Scientist: The target is a DUF4467 domain-containing protein from an unclassified Paenibacillus: MKFLFPVVFLVALTGCVRSDVQSFASNKMINWENRVYMVTDQQVKNTDKLLGTIKLKSDKEKDLNANYSSNFYSVGTAVYSIVGLDYKDSIAIQEDGDKYFKANSNK

The starting binder is a nanobody, numbered sequentially along its chain: QVQLQESGGGLVQAGGSLRLSCKASGISVRFYNMTWYRQAPGKERELVALIETSGRASTVDSVKGRFTISRDNVQNTVYLEMNNLKPEDTAVYYCNAVDLSREIEYWGQGTQVTVSS

This is the structural model for those sequences.
């Protein structure tokens, strides 16, 4: 575990674990099929095909080049396509319970 | 302590059916993403089916319509019903349990499925 992860709880800076997270890794990111997706706060219910699961979680910048990786989502988190959308543009990531959030590629 | 025990594998002719079971002890399957993976000789381990904590069941396209994942919370067991089996389904099948919030993962030892042509 990197020192930065514990610092996320306590630092940045202070008084609030959350503000440290905002400073460094404010975006939840997924590398999927060699595309980087930024997870949004848009919840979706119209998920379609199971595309796979996250295979690596790391906060190290070099590790986010690995396919099926994320700086936030645990190994085993499900990834789905979204009805009517091209997975190269948008995917859905499982969160807490039965919630799914849209993630958009930078292209 | 925590154990996932697969059973139900074996030798079957093409077109046949098998039901795999994954009996869990030390955890309650209802709180985990439960997954079946398979690994054929010389190939990487691949996802086959997933049932989420919500009960949502999904399969990958290559087995869609032939395989079904289900969960029995009372028996603490996850199943993989496999129908219309093909020689390319031959693999060791592994049960996997993940608690996403605690980042805890468990694997079973695997059960061999062999589909003869």

Colleague: Every structure and outcome here comes from computational prediction, not from measurement.

Scientist: Is L50->D, in the binder's CDR2, harmful or helpful?

Colleague: Very harmful, the prediction says. The leucine rests against target L50 and A78, whereas the aspartate candidate finds no reliable binding pose. Burying a charge against those nonpolar side chains is probably too costly. The starting design remains our template, the best so far, on which each edit is made.

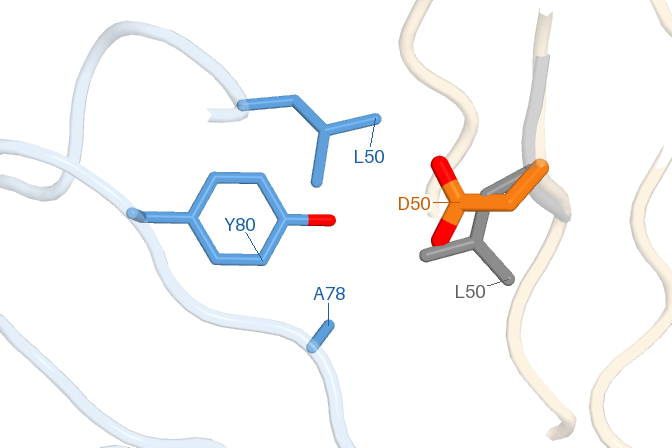
L50->D laid onto the template's pose near target L50, A78 and Y80, with the old side chain gray, the new one orange and target residues blue. Here and below, any dashes link polar atoms that lie close in one sampled model; the text follows the consensus of the predictions, so the two can differ.

Scientist: Is E105->Q, in CDR3, an improvement over the template?

Colleague: No, it's predicted to be on par, so the template stays. Either side chain only grazes target V75, which suggests the charge matters little here. Binder N33 also loses its hydrogen bond to the backbone of target G76, at no evident overall cost.

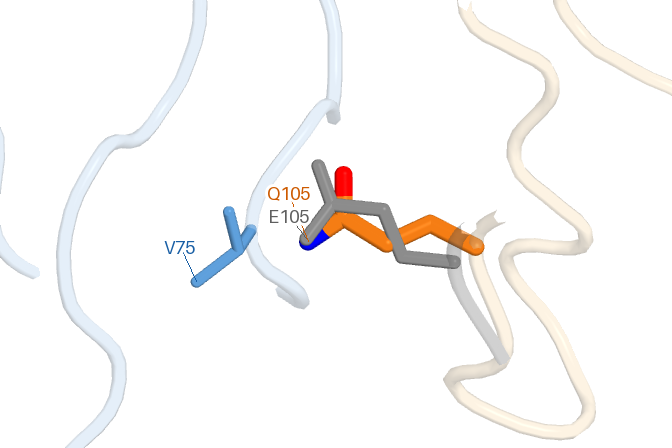
E105->Q beside target V75.

Scientist: Should R56->K, in CDR2, be considered a gain-of-binding edit?

Colleague: Yes, it gains predicted binding and enters the template. The arginine hydrogen-bonds to target T47 and Y100 and lies against target Y80 and Y100. Lysine gives up the bond to Y100 but keeps the rest. Its slimmer tip may fit more comfortably, though the contacts alone don't explain the gain.

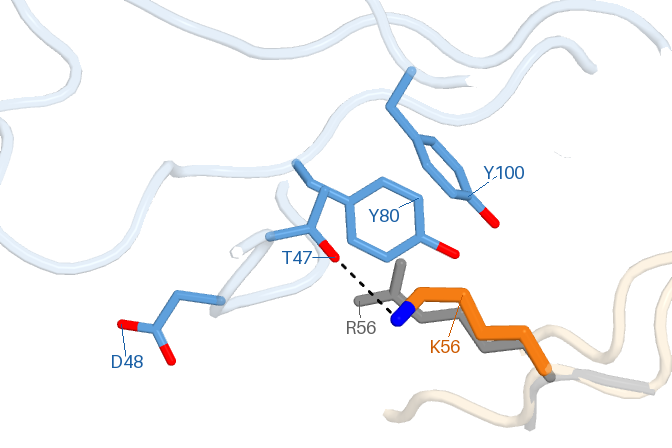
R56->K with target T47, D48, Y80 and Y100.

Scientist: Does L50->V help or harm?

Colleague: It harms, in the model. Valine still touches target L50 but loses target A78. Binder S58 picks up contact with target Y80, while binder V98 parts from target G76. Nonpolar character alone seems insufficient here, and leucine's extra reach probably matters. We keep it.

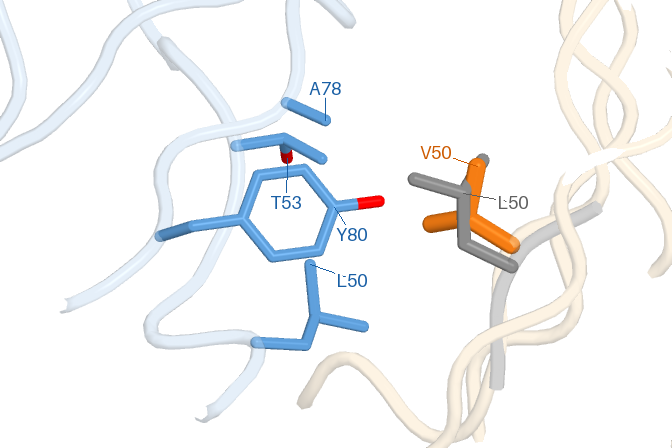
L50->V with target L50, T53, A78 and Y80.

Scientist: Does N33->M, in CDR1, improve on the template?

Colleague: No, it's a predicted step backward. Asparagine hydrogen-bonds to target Q94 and the backbone of target G76, while methionine merely leans on G76. Binder S54 gains a hydrogen bond to target D98, but binder L50, E52 and V98 lose packing against target A78, Y80 and G76, respectively. A greasy side chain seems a poor substitute for the amide.

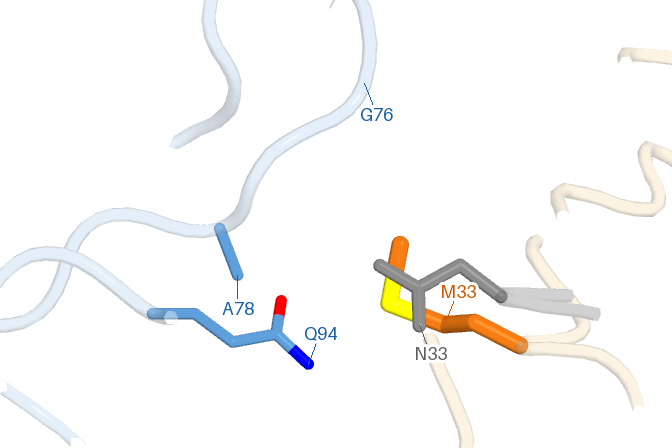
N33->M with target G76, A78 and Q94.

Scientist: Would E52->Y, in CDR2, count as a gain in binding?

Colleague: No, it loses predicted binding heavily. The glutamate nestles among target Y80, Q94 and Y100, hydrogen-bonding to each. With tyrosine, no convincing complex emerges. I'd infer that the ring is too bulky for that space.

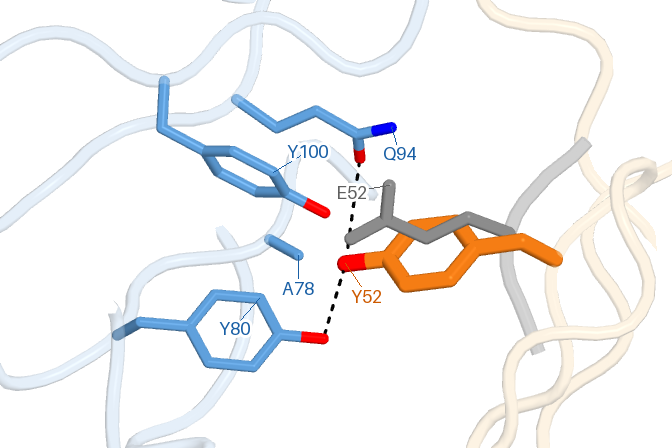
E52->Y with target A78, Y80, Q94 and Y100.

Scientist: And K56->W, harmful or helpful?

Colleague: Severely harmful, by prediction. Lysine lays its flexible chain along target Y80 and Y100 and hydrogen-bonds to target T47. Tryptophan can stack with tyrosines in principle, yet this candidate has no dependable pose. The site may need a flexible, positively tipped side chain, as both arginine and lysine are.

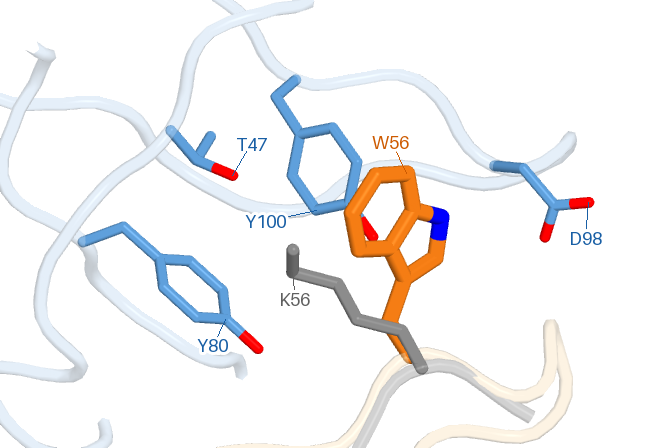
K56->W laid onto the template's pose near target T47, Y80, D98 and Y100.

Scientist: Is N33->G better than the template?

Colleague: No, it's computed to be worse. Glycine makes no lasting contact, so the bonds to target G76 and Q94 disappear. Binder E52 and S54 also lose packing against target Y80 and D98, though binder E103 gains a hydrogen bond to target S74. Taken with methionine, this suggests that asparagine's polar group is what counts.

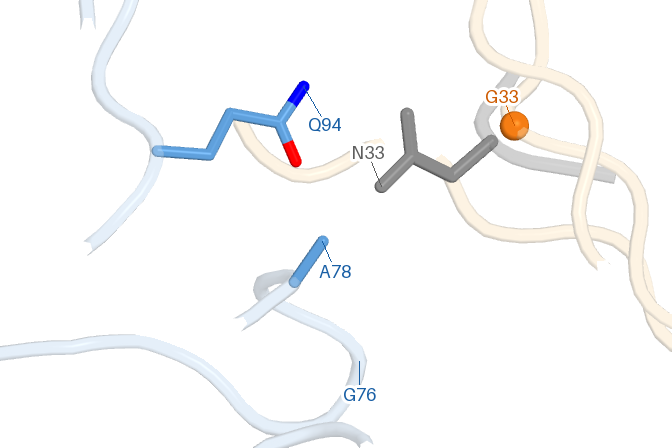
N33->G with target G76, A78 and Q94.

Scientist: Does V98->L, in CDR3, gain binding?

Colleague: No, the model has it losing binding. Both residues touch target G76, but the surroundings shift. Binder L100 reaches target Q94 and binder E103 bonds to target S74, while binder N33 loses its bond to G76 and binder L50 loses both target L50 and A78. The longer side chain may nudge the nonpolar patch apart, so valine stays.

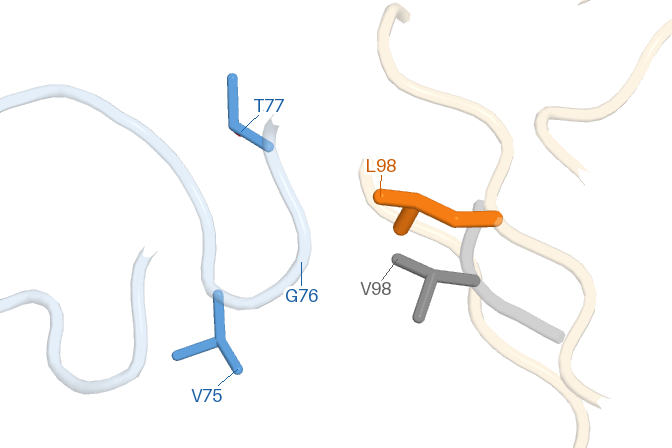
V98->L with target V75, G76 and T77.

Scientist: Is L100->F, also in CDR3, helpful or harmful?

Colleague: Strongly harmful on this template, going by the prediction. Leucine sits against target G76 and T77, and its backbone hydrogen-bonds to target S74. The phenylalanine candidate can't be placed with any certainty. A rigid ring may suit that surface less well than an aliphatic chain.

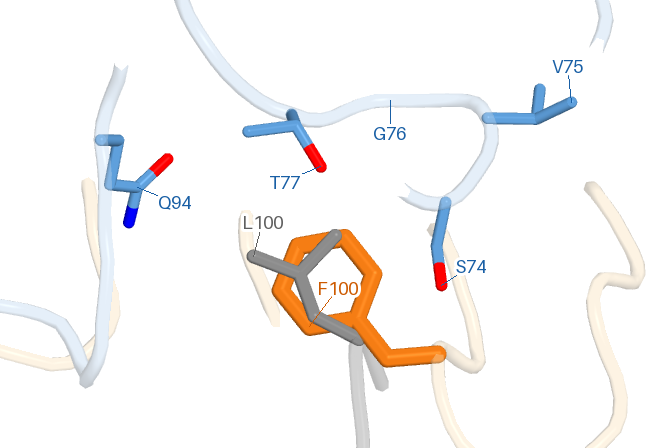
L100->F with target S74, V75, G76, T77 and Q94.

Scientist: Is E52->K an improvement?

Colleague: No, it's a large predicted step backward, with no trustworthy pose to replace glutamate's bonds to target Y80, Q94 and Y100. Lysine reverses the charge and can't accept hydrogen bonds. It is also longer, so crowding could be a problem it shares with tyrosine.

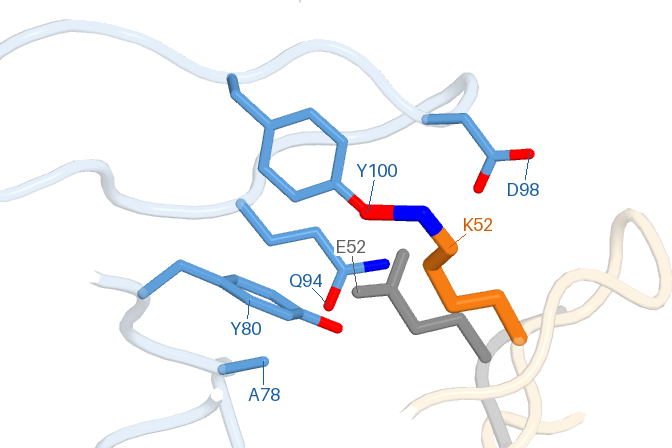
E52->K with target A78, Y80, Q94, D98 and Y100.

Scientist: Should S101->K, in CDR3, be considered a gain-of-binding edit?

Colleague: Yes, it's expected to gain binding. Serine has no persistent contact with the target, whereas lysine forms a salt bridge with target D96. Its length and positive charge apparently put an idle position to work without disturbing other contacts. The template now carries K56 and K101.

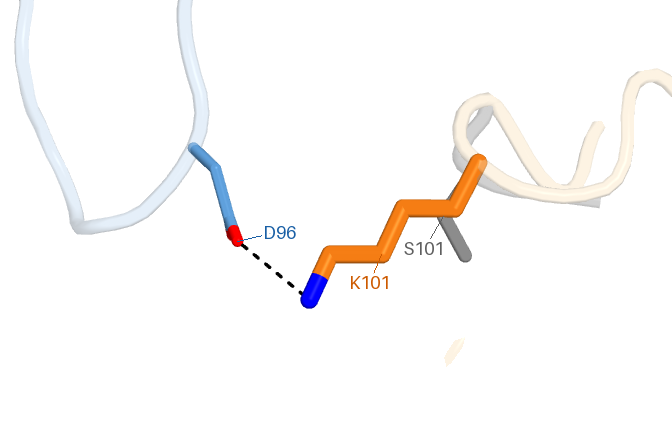
S101->K beside target D96.

Scientist: Does S58->Y, in CDR2, harm or help?

Colleague: It harms predicted binding considerably. Serine touches target L50. Tyrosine keeps that, adds contact with target Y80 and hydrogen-bonds to target T47. But binder L50 comes away from target L50 and A78, and binder N33 loses its bond to target G76. The ring may prop the surfaces apart, gaining local contacts at its neighbors' expense.

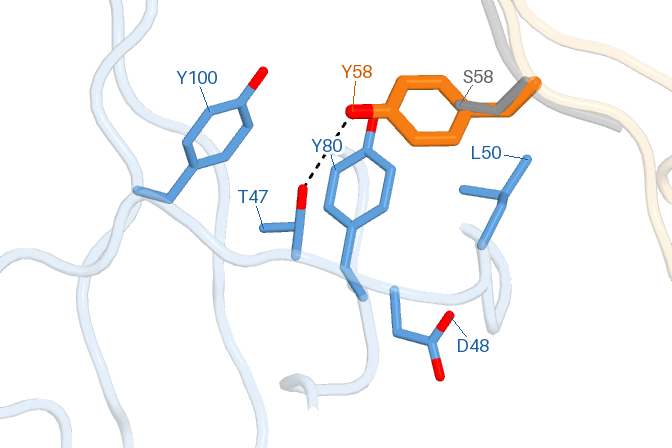
S58->Y with target T47, D48, L50, Y80 and Y100.

Scientist: Does L100->I beat the template?

Colleague: No, they're about level in the prediction, so leucine stays. Isoleucine keeps the backbone hydrogen bond to target S74 and the contact with target T77, while trading packing against target S74 and G76 for target Q94. An aliphatic side chain of the same size seems to serve equally well.

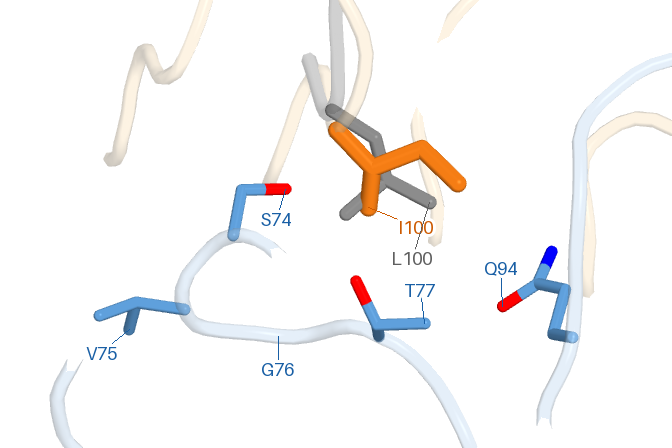
L100->I with target S74, V75, G76, T77 and Q94.

Scientist: Is L50->F a gain-of-binding edit?

Colleague: No, it brings a steep predicted loss. Where leucine meets target L50 and A78, phenylalanine yields no credible docked arrangement. With aspartate and valine also faring worse, the site appears to select for both nonpolar character and size, and the ring is probably too large.

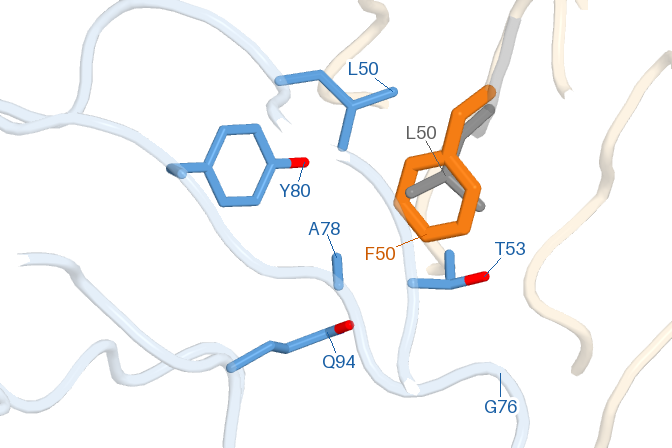
L50->F with target L50, T53, G76, A78, Y80 and Q94.

Scientist: With K101 now in the template, is L100->F harmful or helpful?

Colleague: Harmful in the model, though less severely than before. This time there is a pose, and the backbone bond to target S74 survives. The ring, however, touches target Q94 in place of leucine's S74, G76 and T77. Isoleucine also reaches Q94 but holds on to T77, so leaving that stretch altogether may be the cost.

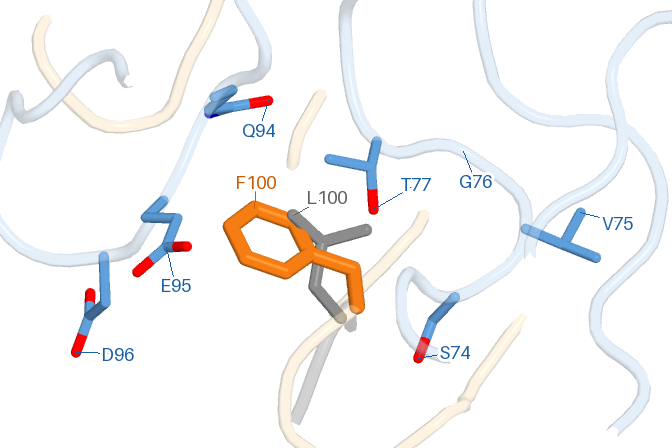
L100->F with target S74, V75, G76, T77, Q94, E95 and D96.

Scientist: Is E52->S an improvement over the template?

Colleague: Yes, a predicted improvement, and it is carried forward. Serine gives up glutamate's bonds and packing with target Y80, Q94 and Y100, and hydrogen-bonds to target D98 instead. Binder S58 gains packing against target Y80 and binder L100 against target Q94, while binder L50 loses touch with target L50. A small, neutral hydroxyl may relieve crowding and avoid placing a negative charge near D98. That would fit tyrosine and lysine being too large.

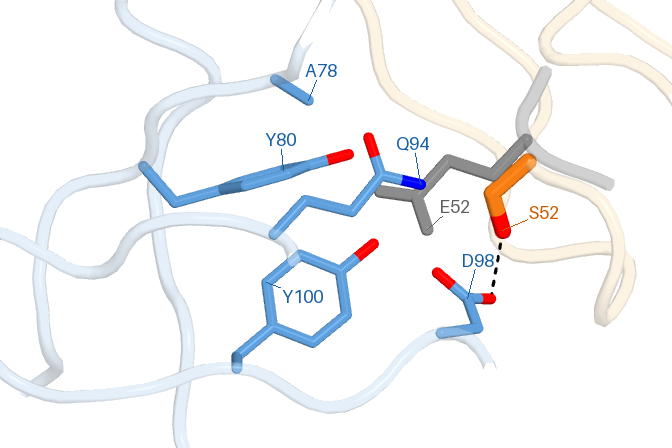
E52->S with target A78, Y80, Q94, D98 and Y100.

Scientist: Which design comes out best overall?

Colleague: The one with E52->S/R56->K/S101->K. Its predicted binding is far better than the starting design's, although the modelled interface is only moderately certain. Its sequence is: QVQLQESGGGLVQAGGSLRLSCKASGISVRFYNMTWYRQAPGKERELVALISTSGKASTVDSVKGRFTISRDNVQNTVYLEMNNLKPEDTAVYYCNAVDLKREIEYWGQGTQVTVSS

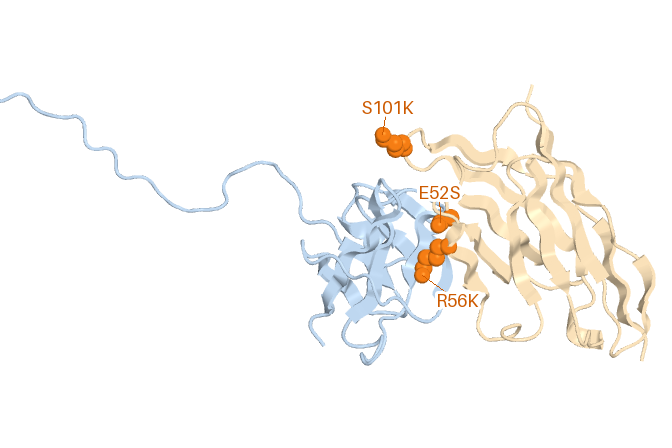
The whole final complex, with the target pale blue, the binder pale orange and the side chains that differ from the start as orange spheres.

Scientist: So what does this target want from a binder?

Colleague: The predictions favor closely fitted, moderately sized side chains against its strands. That means leucine at binder position 50 over target A78, and asparagine at 33 bonding to target G76 and Q94. Valine is preferred to leucine at 98, while either leucine or isoleucine suits 100, beside target T77. Small hydroxyls suit CDR2, with binder S52 and S54 bonding to target D98 and binder S58 to target Y80.

They also favor lysine at binder position 56, lying along target Y80 and Y100 and bonding to target T47, and at 101, paired with target D96. Further support comes from binder Y37 bonding to target T53, binder L47 touching target L50 and G52, and salt bridges from binder D61 and E103 to target K49 and K57. No edit probes those, or S54.

The predictions argue against aromatic rings at binder positions 50, 52, 56, 58 and 100, aspartate or valine at 50, lysine at 52, and giving up the amide at 33. Extra contacts at one position seem worthwhile only when the rest of the interface still fits.